# A nanobody against the helical face of an LprI-like domain

A helical surface that mixes aromatic and aliphatic side chains with charged ones poses a double problem: a binder must cover the greasy parts without stranding polar groups away from water. The target here was a lysozyme inhibitor LprI-like N-terminal domain-containing protein from Bordetella, and the binder was a nanobody. All structures and binding effects described were predicted by computation, not measured in a laboratory.

Target sequence: MNACEAAIGNQPRTAMQACLSSRLKNAQENLQRAYARARDELKAIDSSATPHALQALKASRESFNVFMDKECKRQGAAMLGGSGSGDVELACQVALTRWRADALRQD

Starting nanobody: QVQLVESGGGLVQAGGSLRLSCAASGSISSKNIMGWYRQAPGKQRELVAAIAGESSTMYADSVKGRFTLSRDNAKNTVYLQMNSLKPEDTAVYYCNVFTGENYWGQGTQVTVSS

Predicted starting complex, target first:
Amino acid sequence: MNACEAAIGNQPRTAMQACLSSRLKNAQENLQRAYARARDELKAIDSSATPHALQALKASRESFNVFMDKECKRQGAAMLGGSGSGDVELACQVALTRWRADALRQD
Amino acid sequence: QVQLVESGGGLVQAGGSLRLSCAASGSISSKNIMGWYRQAPGKQRELVAAIAGESSTMYADSVKGRFTLSRDNAKNTVYLQMNSLKPEDTAVYYCNVFTGENYWGQGTQVTVSS
């Protein structure tokens, strides 16, 4: 669930936005590192299949960005203009960004 | 804890079809992200398809138009219908659920012969 709900307790809604924005920034940094690592590993292999694999990674990255944008906007829109719609969209972005980054690390 | 039970893999001729299923149980809800990844020997694990909510889906470009992911929220189960299979689809396919952390199935082998 949204970890920022626990962290801010009964504080004003603006504290929720700040918490979610910070978590998103951290998740985005982790995702960029995961993409860079995946790219570097493919380049280090340097096989005749490496160019195709790099293109597949780039295409997958683009598809993920479209998916996240659409899904998180849908979740926000499902609030029907309620004051929490921005929080829902940000929380969605945090979750999907973490999901993508963690999966790319192949641990 | 979350447990994932995968099924439906096997050996099939090029052009054929397979249907993978993955049932999730434990501390999970219909709002969790579910999907399928695959990994062939010597290659990185790649996302094949994912679903969020009831119908928000994404697919790898290499499978778009051939694979269809669907979800039965009552059973917390996802299905990957794989049509027009090609030898390059040969891999171990892993079910994935994200609840705030990632859970992975044991994998099911899909082998497509030419």
């Amino acid at each position: 669930m949204n970890a920022c709900e626990a962290a801010i307790g009964n504080q004003p809604r603006t504290a929720m936005q700040a918490c979610l924005s910070s978590r998103l920034k951290n998740a985005q940094e982790n995702l960029q590192r995961a993409y860079a690592r995946a790219r570097d590993e493919l380049k280090a292999i340097d096989s005749s299949a490496t160019p195709h694999a790099l293109q597949a990674l780039k295409a997958s990255r683009e598809s993920f960005n479209v998916f996240m944008d659409k899904e998180c906007k849908r979740q926000g829109a499902a609030m029907l203009g309620g004051s929490g719609s921005g929080d829902v969209e940000l929380a969605c972005q945090v979750a999907l960004t973490r999901w993508r980054a963690d999966a790319l690390r192949q641990d | 804890q979350v447990q994932l039970v995968e099924s439906g893999g096997g050996l099939v001729q090029a052009g054929g079809s397979l249907r993978l299923s993955c049932a999730a149980s434990g501390s999970i809800s219909s709002k969790n992200i579910m999907g399928w990844y695959r990994q062939a020997p010597g290659k990185q694990r790649e996302l094949v398809a994912a679903i969020a909510g009831e119908s928000s889906t994404m697919y790898a470009d290499s499978v778009k138009g051939r694979f269809t992911l669907s979800r039965d929220n009552a059973k917390n189960t996802v299905y990957l219908q794989m049509n027009s299979l090609k030898p390059e689809d040969t891999a171990v396919y892993y079910c994935n659920v994200f609840t705030g952390e990632n859970y992975w199935g044991q994998g099911t082998q899909v082998t497509v012969s030419s």

Numbering runs sequentially along each chain, not by an antibody scheme. Each step mutated the reference, the best design so far. Mutated residues are always the binder's, and the partners they touched are the target's.

## CDR1 and CDR2 against the helices

Step 1 made I33Y in CDR1, where isoleucine lay against target L96 and W99. Predicted binding was essentially unchanged, and the reference stayed. Tyrosine kept both contacts and hydrogen-bonded to target Q75. Other contacts formed nearby, but binder Y37 and L47 left W99, so gains and losses may have cancelled.

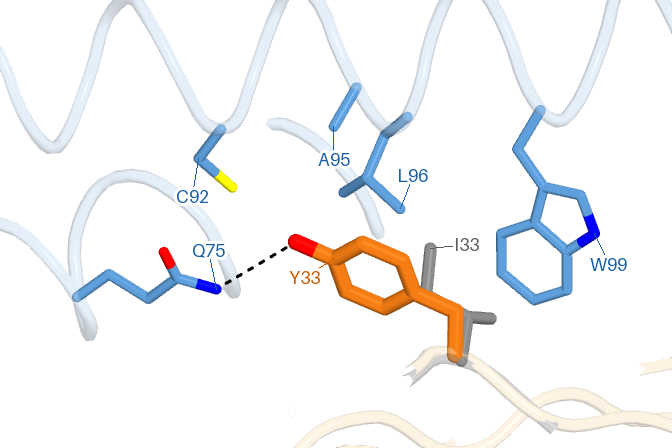
I33Y near target Q75, L96 and W99, with the old side chain gray, the new one orange and target residues blue. Only one of the repeated predictions is pictured each time, with dashes for its possible hydrogen bonds; the text goes by what most predictions agree on, which may be fewer bonds.

Step 2 made S56I in CDR2, replacing a serine that touched and hydrogen-bonded to target E71. This gave a predicted gain and became the reference. Isoleucine gave up the hydrogen bond but reached F67, K70 and R74 as well as E71. Charged side chains have hydrocarbon stems, and covering these and the F67 ring probably outweighed one exposed hydrogen bond.

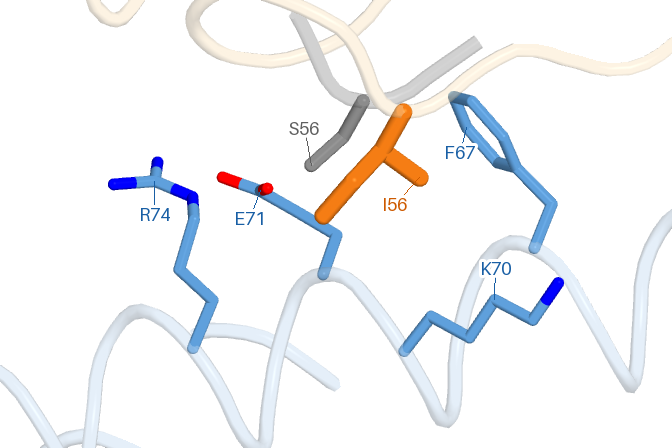
S56I with target F67, K70, E71 and R74.

Step 3 combined I56D, M58L and F98V. I56 held the contacts just described, M58 lay along target S63, F64 and F67, and F98 in CDR3 rested on A95 and W99. The predicted loss was large, and no reliable complex emerged. Aspartate near E71 and the removal of an aromatic ring were both plausible causes.

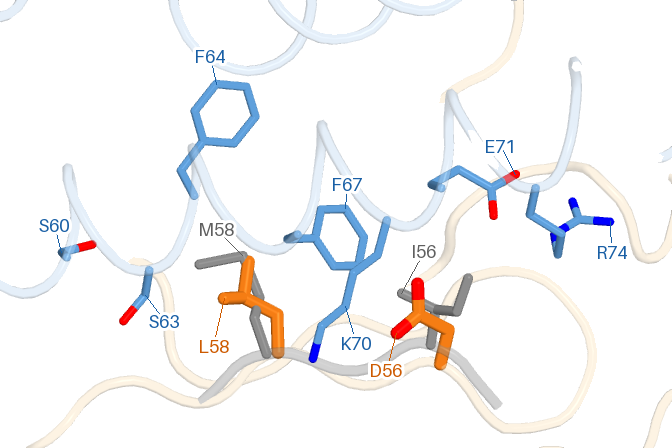
I56D and M58L overlaid on the reference pose, near target F64, F67 and E71.

## The rims of CDR3 and CDR2

Step 4 made N102F in CDR3, where asparagine only grazed target W99 and D102. It was predicted to impair binding severely, leaving the binding mode uncertain. The sparse original contacts did not explain this, though a bulky ring may have crowded the rim or disturbed the loop.

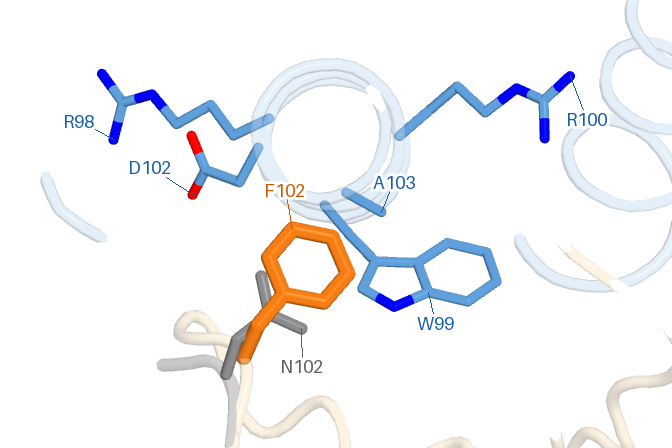
N102F overlaid on the reference pose, near target W99 and D102.

Step 5 joined I33S, I51D and I56L. I33 now touched target F67, L96 and W99, I51 brushed F67, and I56 spanned F67, K70, E71 and R74. A large predicted loss followed, with no dependable placement. Serine offered less nonpolar surface, and aspartate may have unsettled the base of CDR2, but the effects could not be separated.

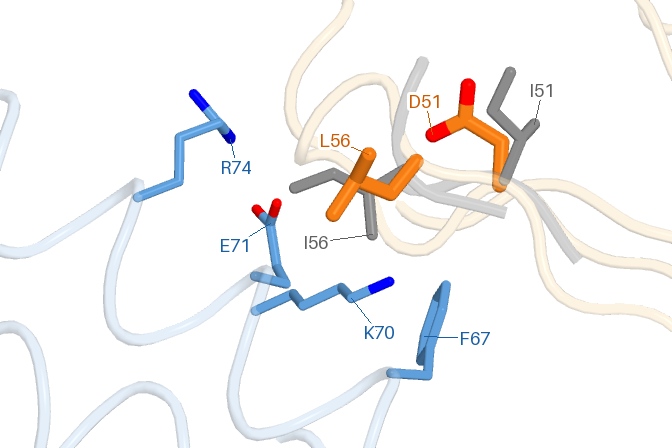
I56L and I51D overlaid on the reference pose, near target F67, K70, E71 and R74.

Step 6 introduced G53P, F98L and N102H. G53 sat at the fringe of target E71 and R74, F98 met A95 and W99, and N102 skimmed W99 and D102. Together they were predicted to impair binding greatly, and no convincing complex formed. Proline's backbone constraint or either CDR3 mutation could have been responsible.

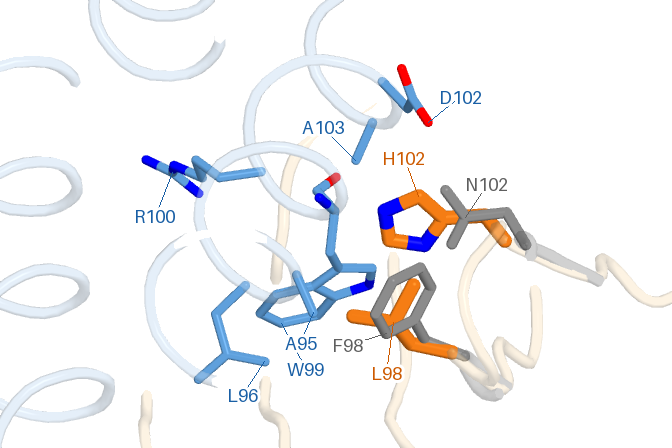
F98L and N102H overlaid on the reference pose, near target A95, W99 and D102.

Step 7 made N96D in CDR3, at an asparagine hydrogen-bonded to target W99. The result was a large predicted loss. Aspartate kept that bond, and the only contact lost was between binder I56 and target K70. A likely cost was desolvating a carboxylate beside the indole ring without a countercharge.

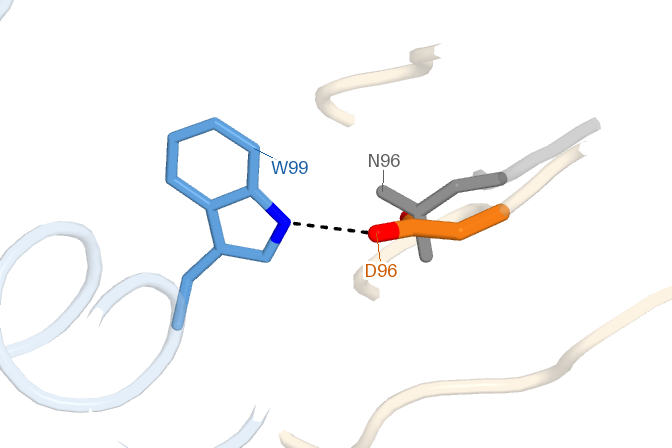
N96D beside target W99.

Step 8 combined G53A, I56V and N102S. G53 and N102 made only the glancing contacts seen in step 6, while I56 covered target F67, K70, E71 and R74. The set was predicted to improve binding, and all three were carried into the new reference. Valine kept F67, K70 and E71, alanine took over R74, and serine hydrogen-bonded to W99. Binder F98 also reached target L96, while A50 left W99. Small side chains seemed to fit these rims well, though no single mutation could be credited.

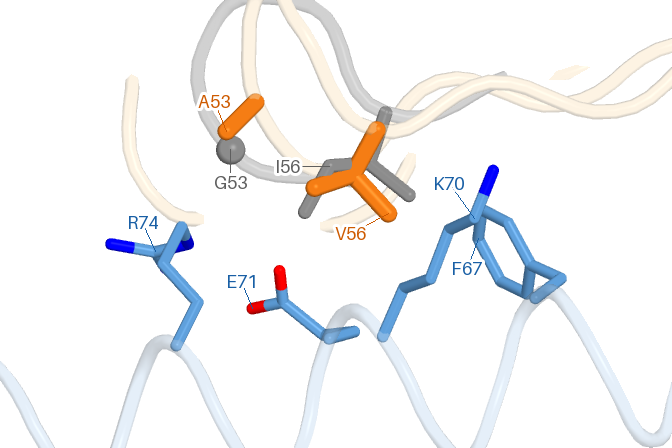
I56V and G53A with target F67, K70, E71 and R74.

## The nonpolar patch around the tryptophan

Step 9 made F98Y, where phenylalanine lay on target A95, L96 and W99. This brought a predicted loss. Tyrosine retained A95 and W99 but not L96, and binder A53 parted from target R74. The added hydroxyl may have displaced the ring in a nonpolar setting.

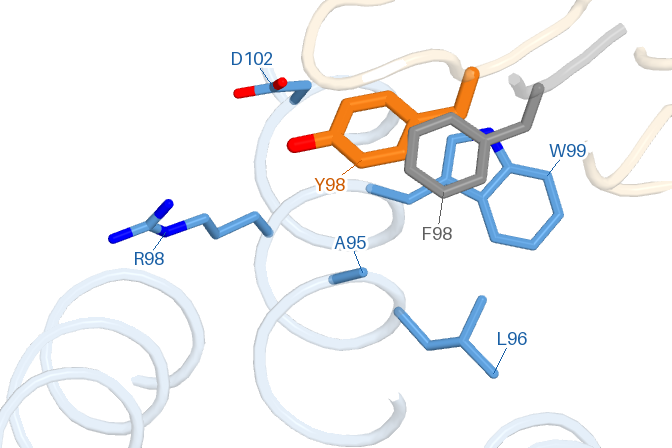
F98Y near target A95, L96 and W99.

Step 10 brought together I33V, A50M and T57L. I33 bridged target F67, L96 and W99, A50 touched F67, and T57 barely reached it. Binding was predicted to be greatly impaired, and the complex became uncertain. All the replacements were hydrophobic, so fit was a likelier problem than polarity, perhaps through crowding by methionine.

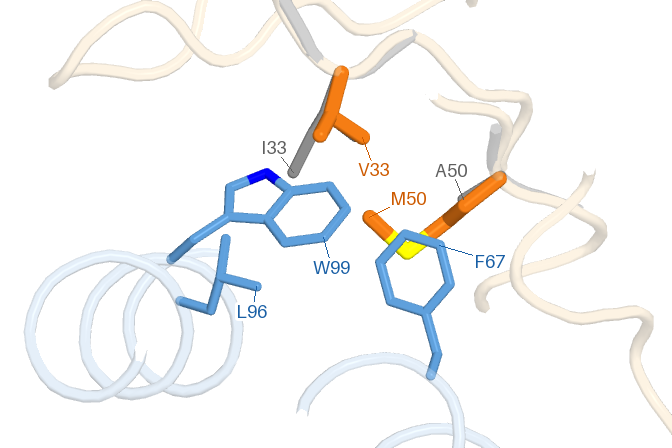
I33V and A50M overlaid on the reference pose, near target F67, L96 and W99.

Step 11 made A53G, V56G and F98L. A53 touched target R74, V56 met F67, K70 and E71, and F98 covered A95, L96 and W99. The predicted loss was severe, with no trustworthy orientation. Each mutation trimmed a contacting side chain, and the glycines may also have loosened CDR2.

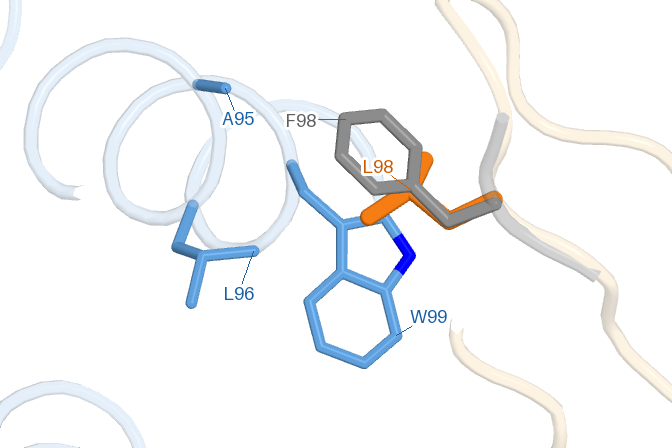
F98L overlaid on the reference pose, near target A95, L96 and W99.

Step 12 combined A52K, T57V and F98H. A52 nestled against target F67 and E71, T57 grazed F67, and F98 lay on A95, L96 and W99. The trio was predicted to impair binding sharply, and no credible complex appeared. Lysine might have lacked room despite the nearby glutamate, and histidine brought polarity to a greasy patch.

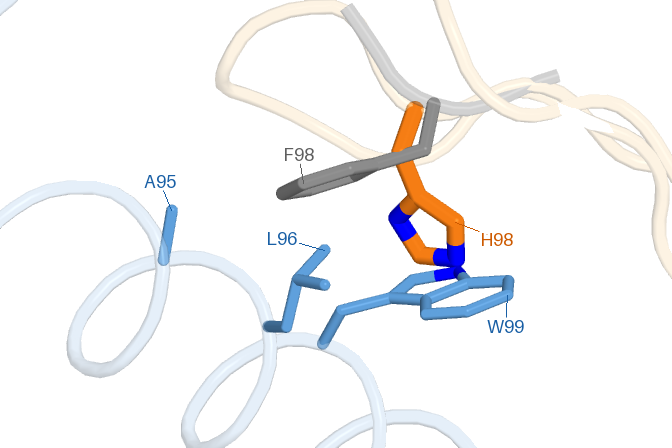
F98H overlaid on the reference pose, near target A95, L96 and W99.

Step 13 made I33L, exchanging the isoleucine on target F67, L96 and W99 for its isomer. A predicted loss resulted. Leucine touched the same residues, but binder F98 lost target L96 while binder L47 regained W99. Since tyrosine had been tolerated in step 1, the cause was probably leucine's particular fit with its neighbours rather than a strict need for isoleucine.

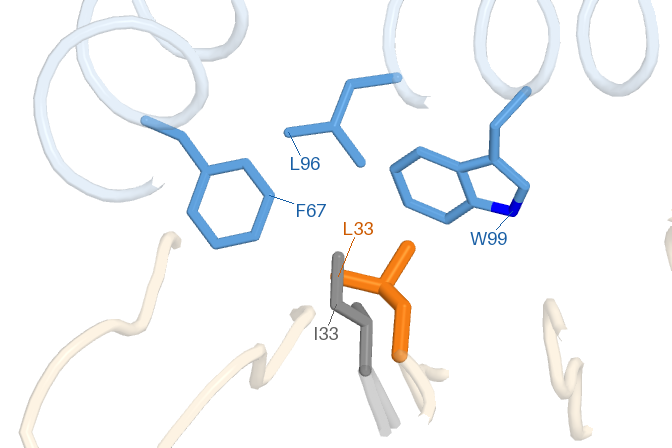
I33L with target F67, L96 and W99.

## The flanks of the aromatic rings

Step 14 introduced T57I, N96L and S102M. T57 brushed target F67, while N96 and S102 each hydrogen-bonded to W99. There was a large predicted loss, and the binder found no reliable position. Neither leucine nor methionine could readily replace those polar side-chain interactions, which may have contributed.

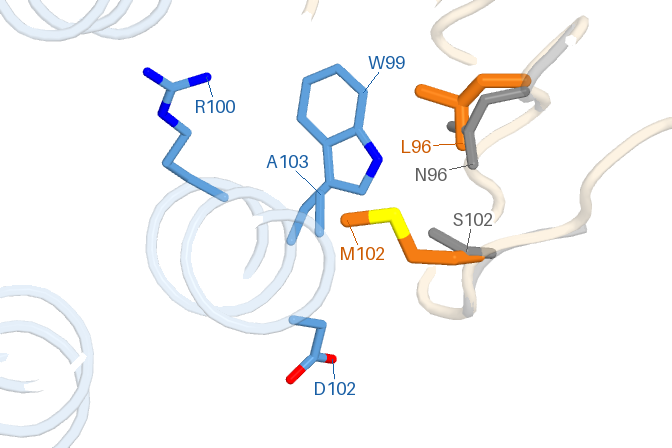
S102M and N96L overlaid on the reference pose, near target W99 and D102.

Step 15 joined I33R, V56M and N96D. I33 touched target F67, L96 and W99, V56 touched F67, K70 and E71, and N96 bonded to W99. These were predicted to impair binding heavily, leaving the complex ill-defined. Step 7 suggested that N96D might suffice, and arginine put another charge against nonpolar surface.

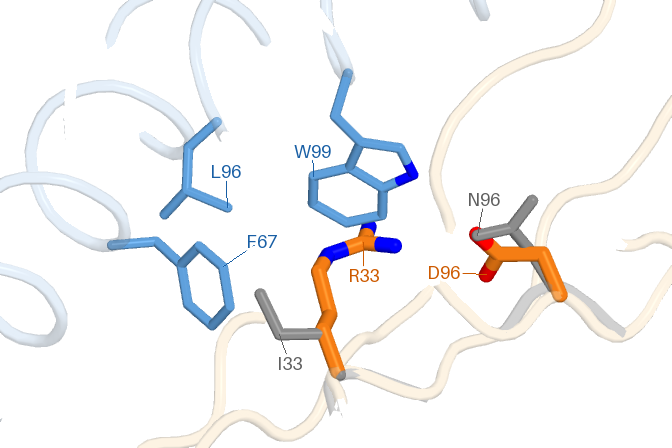
I33R and N96D overlaid on the reference pose, near target F67, L96 and W99.

Step 16 made A50V, T57W and S102Q. A50 rested on target F67, T57 skirted it, and S102 bonded to W99. The outcome was a large predicted loss without a dependable structure. Every side chain grew, so crowding was a reasonable but unproven explanation.

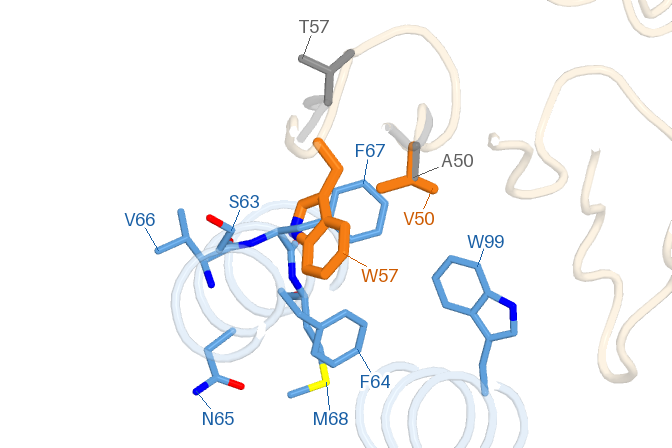
T57W and A50V overlaid on the reference pose, near target F64, F67 and W99.

Step 17 combined I33T, A52F and M58L. All the original residues touched target F67, with I33 also on L96 and W99, A52 on E71, and M58 on S63 and F64. Binding was predicted to be severely impaired, with no clear arrangement of the partners. Reshaping so much of the surface around F67 probably spoiled the fit.

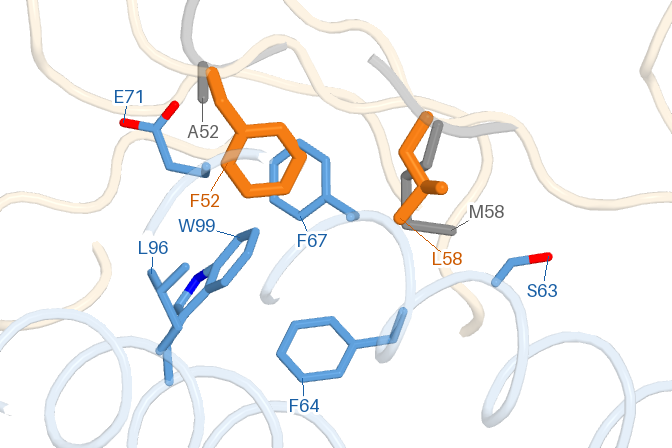
A52F and M58L overlaid on the reference pose, near target F64, F67 and E71.

Step 18 made N96D alone in the current reference, where asparagine still hydrogen-bonded to target W99. Again the predicted loss was large, and this time no reliable complex remained. The repeat supported the inference that this site needed a neutral group.

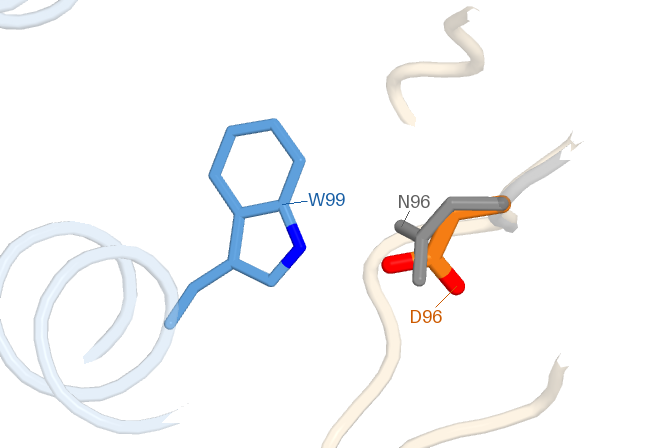
N96D overlaid on the reference pose, beside target W99.

## The whole interface

The best design was that of step 8, which differed from the start by G53A, S56V and N102S. It showed a large predicted gain over the starting nanobody and a confidently modelled interface.

Final nanobody: QVQLVESGGGLVQAGGSLRLSCAASGSISSKNIMGWYRQAPGKQRELVAAIAAESVTMYADSVKGRFTLSRDNAKNTVYLQMNSLKPEDTAVYYCNVFTGESYWGQGTQVTVSS

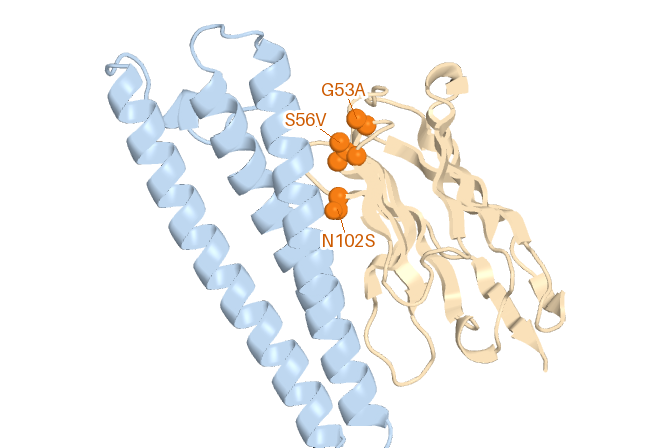
The final complex, with the target pale blue, the binder pale orange and side chains that differ from the start as orange spheres.

The predictions favored close cover of target F67, L96 and W99. On the binder, this meant isoleucine over leucine at 33, with tyrosine tolerated, and phenylalanine over tyrosine at 98. Target W99 was also served by neutral hydrogen-bonding side chains, asparagine at binder 96 and serine at 102. Beside target F67, K70, E71 and R74, the predictions favored a branched hydrophobic residue at binder 56, with valine accompanied by alanine at 53.

Binder A50, A52 and M58 completed the cover of F67, although they were never varied alone. Framework residues Y37, Q44, R45 and W104 extended the interface to target A38, E41, L42 and A103 and were not tested.

The clearest things to avoid were a negative charge at binder 96 and a bulky ring at 102. More tentatively, the combined mutations argued against enlarging positions 50, 52 and 57. Throughout, the predictions favored a close fit over simply adding hydrophobic bulk.